A minibinder against elongation factor Tu, change by change

The target was elongation factor Tu from Clostridia, or a portion of it: MDRKEIERGQVLAKPGSIKPHTKFNAEVYVLTKEEGGRHTPFFNGYRPQFYFRTTDVTGVAHLPEGVEMVMPGDNVKISIDLITPIAIEEGLRFAIREGGRTVGAGVVTGVRE

The starting design was an 80-residue minibinder: GALAEIFATMREIERLLRREDYLSEAVVARMNELNGRLEVLAAGDREADEILDVDLTRMIPRVLAEQRAEEERRERRRNQ

Here is the predicted structure of the unmutated complex.
Amino acid sequence: MDRKEIERGQVLAKPGSIKPHTKFNAEVYVLTKEEGGRHTPFFNGYRPQFYFRTTDVTGVAHLPEGVEMVMPGDNVKISIDLITPIAIEEGLRFAIREGGRTVGAGVVTGVRE
Amino acid sequence: GALAEIFATMREIERLLRREDYLSEAVVARMNELNGRLEVLAAGDREADEILDVDLTRMIPRVLAEQRAEEERRERRRNQ
Repeated sequence: MDRKEIERGQVLAKPGSIKPHTKFNAEVYVLTKEEGGRHTPFFNGYRPQFYFRTTDVTGVAHLPEGVEMVMPGDNVKISIDLITPIAIEEGLRFAIREGGRTVGAGVVTGVRE
Repeated sequence: GALAEIFATMREIERLLRREDYLSEAVVARMNELNGRLEVLAAGDREADEILDVDLTRMIPRVLAEQRAEEERRERRRNQ
């Protein structure tokens, strides 16, 4: 019986609606230290884990031109290149994690590949 | 100890931020590595945690502002 699968995996219920991708754009919020996030900023090329549904995937964060660093507490638009394809689409929410700790949260704003 | 390593790491980050090529791929990769090390050091030490929260929060934006100002001066000279 598939009712639990449908509830848990609603994303998978529509054939052809979500395809694997490695490259996407997102708007992210970086948690403050008080929220359980990082003490330190990150710079272009930061390599955290991106947590989608039940899966961590390592990826590289690319900062927009003119943005030199991202501080805890910042909202920023970033481009993300994952090392492994994963099903993503515009509007999908994800966490940014380091060592299993959530350090940020984001929403996919567009897919590039 | 841990405090000495934290201050040494913060000094290295400041040194890298003051380089003319501070936004180069190699330099920013090193800074991301050093900031990751600081996160590990702070995880087990309350005093370290407080130092990073205060001192790093002040140092990095200050040095970046100085670097932007210096870059603007260099650009003006090149355009004359």

The site lay mostly on target loops, one running from R38 to Y46 and another bearing E68, M69 and M71. The target's K33, in a helix, and R101, in a strand, completed it. The binder faced this surface mainly with helices 2 and 3.

Every structure and outcome here was computed by a predictive model, not measured in an assay. Each mutant was built on the best design so far, and its changes were carried forward only if it ranked higher.

Mutant 1. D49H replaced a helix 3 aspartate that formed a salt bridge with the target's K33 and a hydrogen bond with its H39. Predicted affinity went down. The model could not place the mutant reliably, so its contacts were unknown, but histidine would probably forfeit the charge pairing.

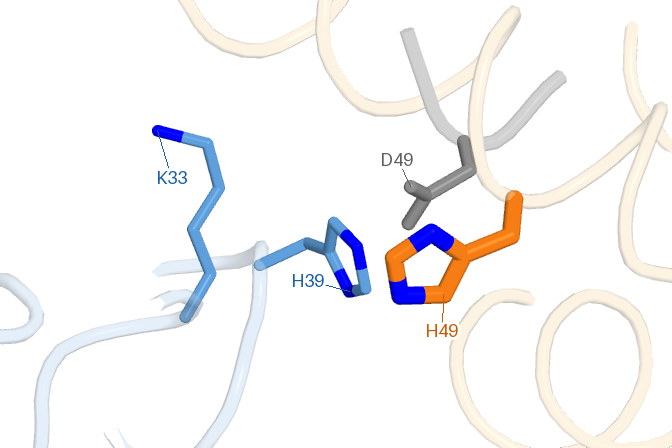
D49H is shown near target K33 and H39, with the old side chain gray, the new one orange and target residues blue. Each close-up shows one of several predicted models, with close polar atoms joined by dashes; the description keeps to bonds found in a majority of the models.

Mutant 2. E39R changed a helix 2 glutamate that hydrogen-bonded to the backbones and side chains of target H39 and T40 and formed a salt bridge with target R101. Benchmarked against the best design so far, it ranked far lower for predicted binding. No dependable pose emerged. Arginine would probably repel R101 and could not accept glutamate's hydrogen bonds.

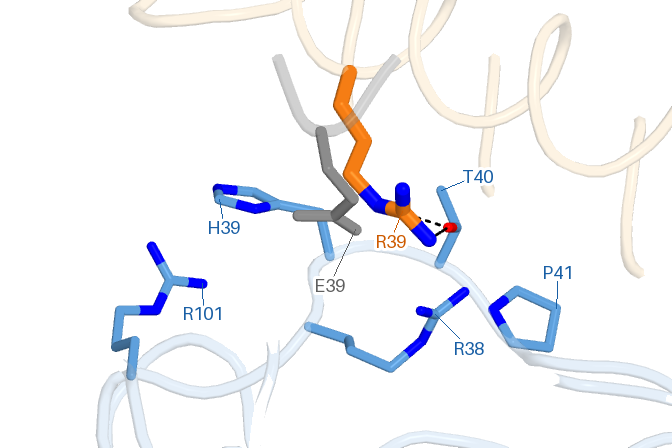
E39R is shown with target R38, H39, T40 and R101.

Mutant 3. L64N altered a helix 3 leucine that rested against target M69. This form was predicted to perform far worse than the best design so far. Its placement was uncertain, but a polar amide is plausibly a poor partner for methionine's greasy side chain.

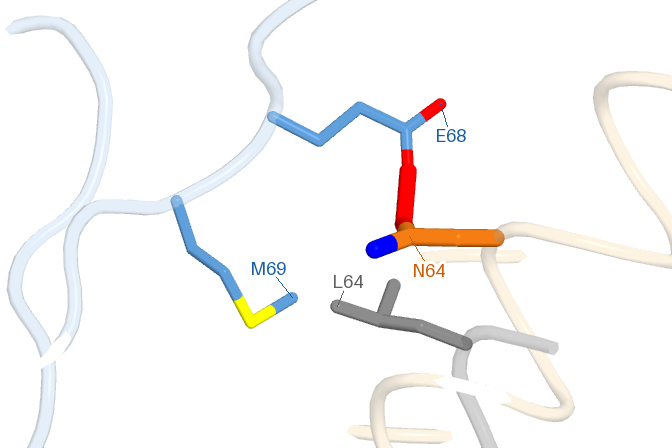
L64N is shown beside target E68 and M69.

Mutant 4. P61I/L64F changed two helix 3 residues, a proline that grazed target M69 and the leucine that lay against it. According to the model, the pair greatly decreased binding. The new contacts were unresolved. Phenylalanine may have crowded M69, though either change could have been responsible.

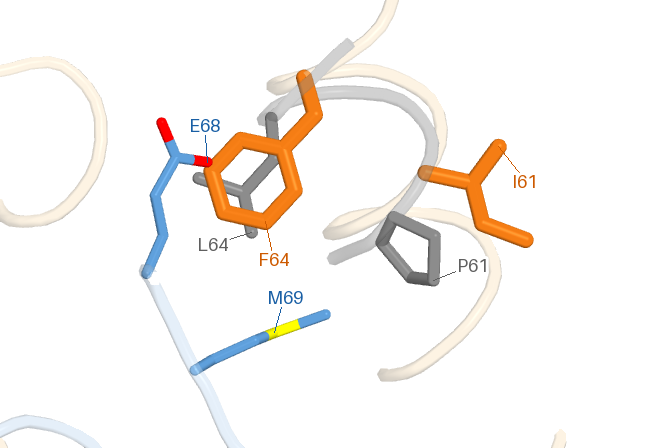
P61I/L64F is overlaid on the earlier pose, near target E68 and M69.

Mutant 5. L17F enlarged a helix 1 leucine that only brushed target F43. Predicted recognition of the target was poorer than in the best design so far. There was no trustworthy pose to explain this, and a nearby aromatic partner was evidently no guarantee that a ring would help.

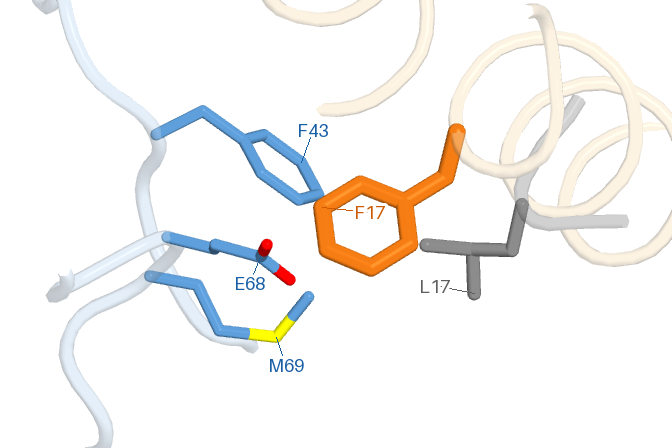
L17F is shown with target F43, E68 and M69.

Mutant 6. D49Y again replaced the helix 3 aspartate that engaged target K33 and H39. The computed verdict was strongly destabilizing for binding, and no clear pose was found. Like histidine, tyrosine traded a negative charge for a ring, and its greater bulk may explain the larger loss.

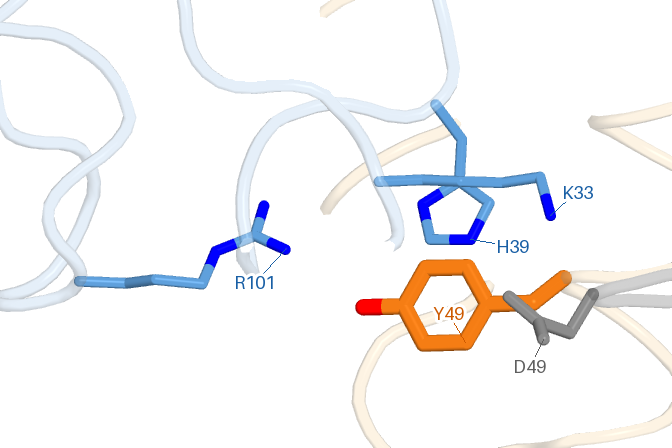
D49Y is shown near target K33, H39 and R101.

Mutant 7. M31W swapped a helix 2 methionine that leaned on target F43. Predicted affinity fell sharply. The complex could not be modelled with confidence, but a broad, rigid indole may not have fitted where a flexible chain had.

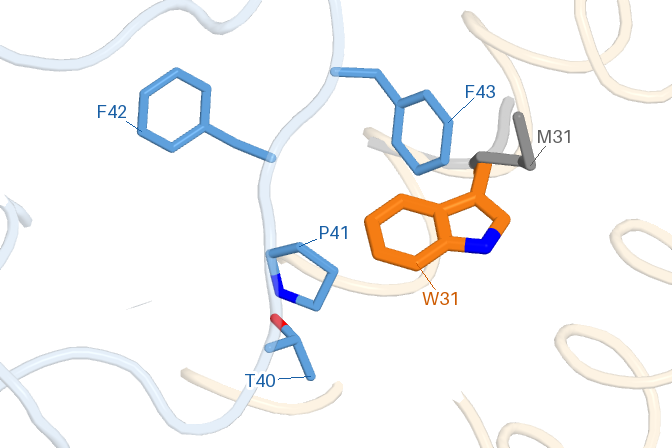
M31W is shown beside target T40, P41, F42 and F43.

Mutant 8. A42M lengthened a helix 2 alanine that lay just within reach of target H39. It ranked below the best design so far for predicted binding. Its contacts remained uncertain, though there may have been little spare room beside H39.

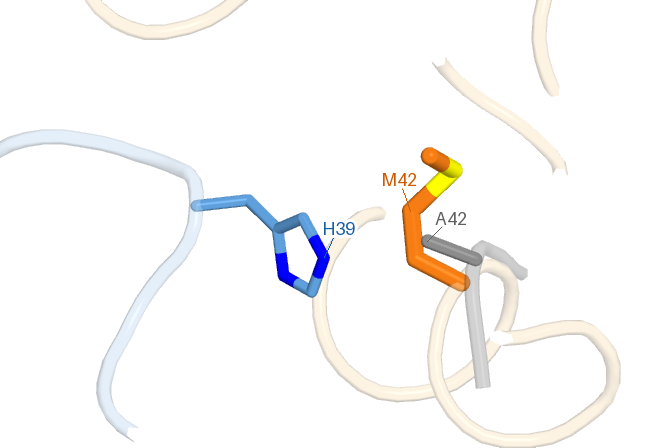
A42M is shown next to target H39.

Mutant 9. M31V/D49Q changed the helix 2 methionine on target F43 and the helix 3 aspartate at target K33 and H39. This form was predicted to perform far better than the best design so far, and both changes were kept. V31 still met F43, while Q49 lay against H39 without the old salt bridge or hydrogen bond. Binder I60 and L64 now reached F43, and D53 gained a hydrogen bond to H39 as E39 lost one. Compact valine may have let helix 3 close on F43, and glutamine may have fitted where rings did not, but neither change was tested alone.

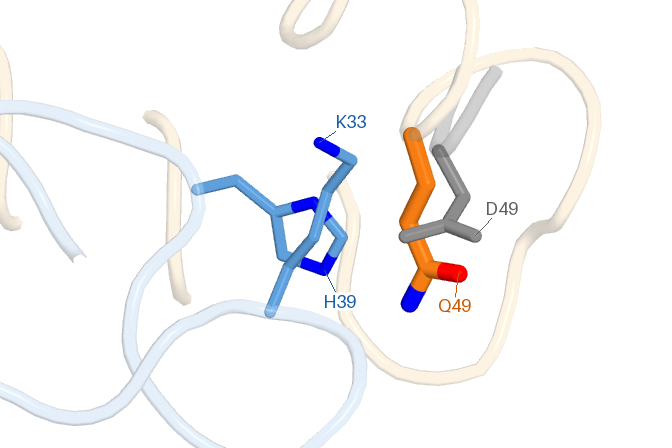
D49Q is shown with target K33 and H39.

Mutant 10. N32H/R68F replaced a helix 2 asparagine, hydrogen-bonded to the backbone of target F43 and N44, and a helix 3 arginine, salt-bridged to target E68. The model judged the pair strongly destabilizing for binding and gave no reliable pose. Phenylalanine cannot form a salt bridge, and histidine may have missed the backbone bonds, so either could have contributed.

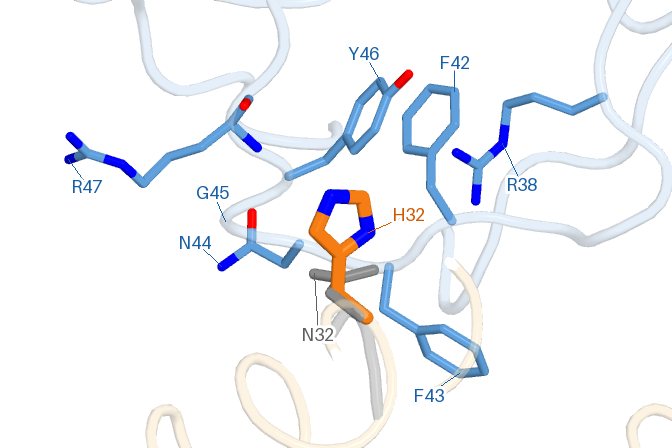
N32H is overlaid on the earlier pose, near target F43, N44 and Y46.

Mutant 11. Y22I replaced a binder loop tyrosine that hydrogen-bonded to target E68. Predicted affinity dropped steeply. The mutant's position was unclear, but isoleucine has no hydroxyl to offer a carboxylate, making the loss of that bond a likely cause.

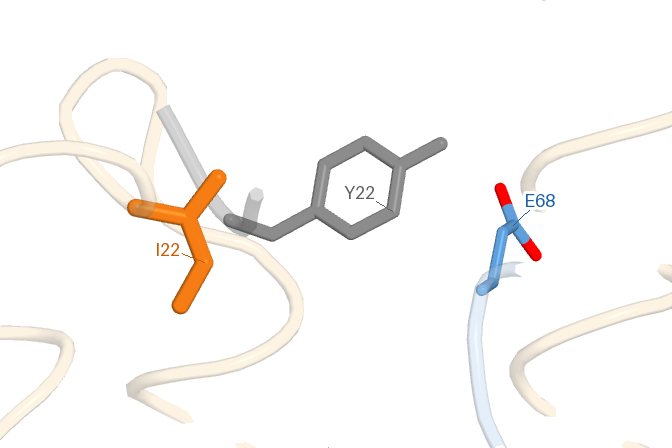
Y22I is overlaid on the earlier pose, beside target E68.

Mutant 12. N35G/E39R changed two helix 2 residues, an asparagine bonded to the backbone of target P41 and the glutamate that held target H39, T40 and R101. It ranked far below the best design so far for predicted binding, with no dependable pose. E39R had already been costly alone, so the effect of glycine could not be read separately.

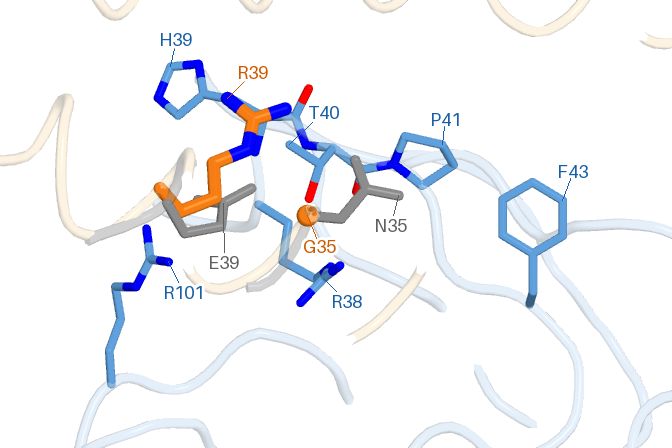
N35G/E39R is overlaid on the earlier pose, near target H39, T40, P41 and R101.

Mutant 13. E39N/I60W altered the same glutamate and a helix 3 isoleucine nestled among target P41, F43 and M69. This form was predicted to perform much worse than the best design so far. Its contacts could not be established. Short, neutral asparagine would lose the salt bridge, and tryptophan may also have overfilled its space.

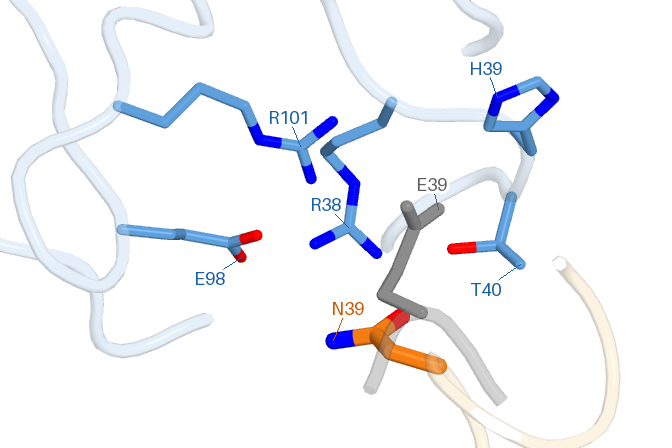
E39N is overlaid on the earlier pose, near target H39, T40 and R101.

Mutant 14. V28N replaced a helix 2 valine that sat against target F43. According to the model, it increased binding, and it was carried forward. N28 touched F43 just as valine had, so the contacts did not explain the gain.

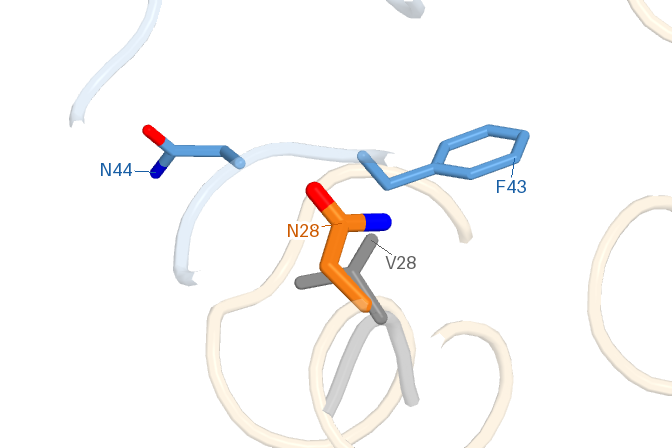
V28N is shown beside target F43 and N44.

Mutant 15. N28Q/L52F lengthened that asparagine on target F43 and enlarged a helix 3 leucine on target H39. Predicted recognition was far poorer than in the best design so far. Q28 only skimmed target F43, N44 and E68, while F52 stayed on H39. Binder T57 left target M71, although L38 reached target T40 and D53 formed a salt bridge with target K33. Looser packing at F43 may have mattered, but so may the added bulk at position 52.

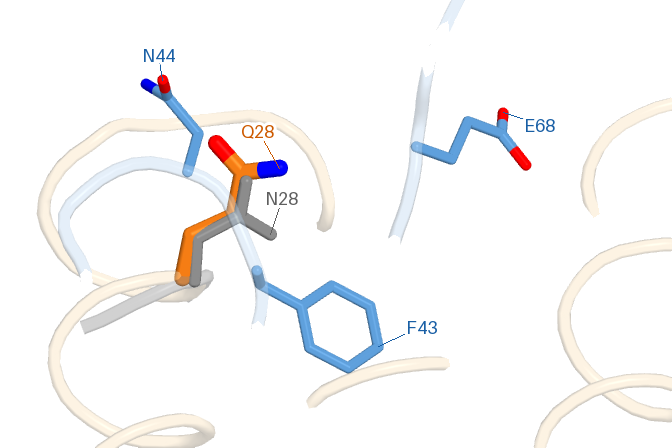
N28Q is shown with target F43, N44 and E68.

Mutant 16. N35L/P61H changed the helix 2 asparagine that touched target T40 and bonded to the P41 backbone, along with the helix 3 proline, by then resting on target M69. The computed verdict was stabilizing for binding, and both changes were kept. L35 gave up the hydrogen bond but covered target T40, P41 and F43, and H61 stayed on M69. Binder D53 settled against target H39, while T57 lost target M71 and I60 lost F43. Broader nonpolar contact, removal of a helix-straining proline, or both could account for the gain.

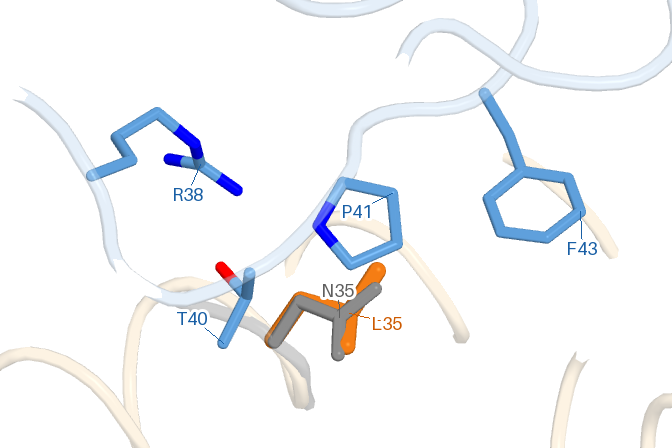
N35L is shown near target T40, P41 and F43.

Mutant 17. L56F/I60M changed two helix 3 residues, a leucine on target T40 and the isoleucine on target P41 and M69. Predicted affinity went down. F56 kept T40, and M60 traded P41 for target F43. Binder L38 gained T40, but H61 lost its packing on M69, as did D53 on target H39. The new shapes may have disturbed the seating of helix 3.

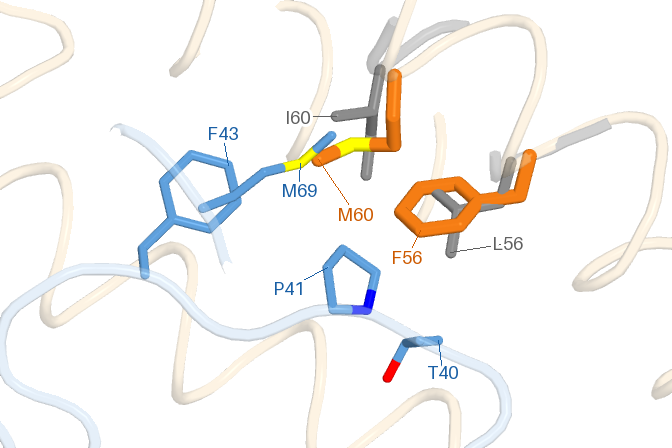
L56F/I60M is shown with target T40, P41, F43 and M69.

Mutant 18. I60L exchanged the same isoleucine, on target P41 and M69, for its isomer. It ranked about level with the best design so far for predicted binding and was not kept. L60 retained both contacts, while binder L64 reached target E68 and D53 lost its packing against target H39. The position apparently tolerated different branching at the same size.

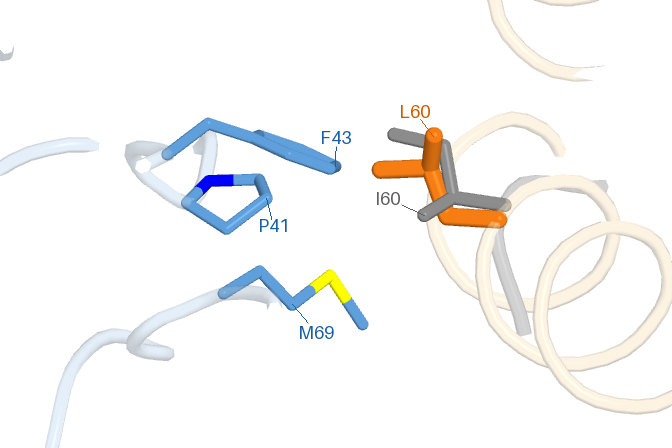
I60L is shown beside target P41, F43 and M69.

The best design overall was mutant 16, which carried V28N/M31V/N35L/D49Q/P61H and ranked far above the start for predicted binding, with a confidently modelled interface. Its sequence was: GALAEIFATMREIERLLRREDYLSEAVNARVNELLGRLEVLAAGDREAQEILDVDLTRMIHRVLAEQRAEEERRERRRNQ

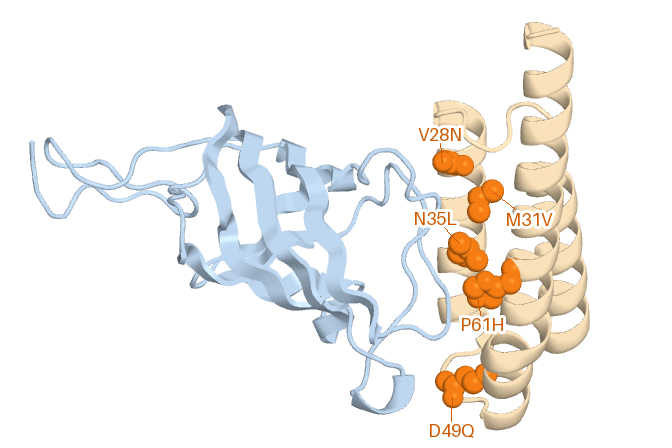
The final complex is shown with the target pale blue, the binder pale orange and side chains that differ from the start as orange spheres.

Against this target, the predictions favored specific polar anchors around a closely fitted nonpolar patch. The clearest anchors were binder E39, whose carboxylate engaged target H39, T40 and R101, and binder Y22, hydrogen-bonded to target E68. Binder N32, on the target backbone, and R68, paired with E68, also looked worth keeping, though they were only changed together.

Over target T40, P41, F43 and M69, the predictions favored modest aliphatic side chains: binder V31, L35, L56, L64 and either isoleucine or leucine at 60. Asparagine was preferred to valine at binder position 28, and Q49 and H61 suited the best design, although, like V31 and L35, they arrived in paired changes. The predictions disfavored a positive charge at binder position 39, a polar amide at 64, methionine at 42 and the aromatic rings tried at 17, 31 and 49.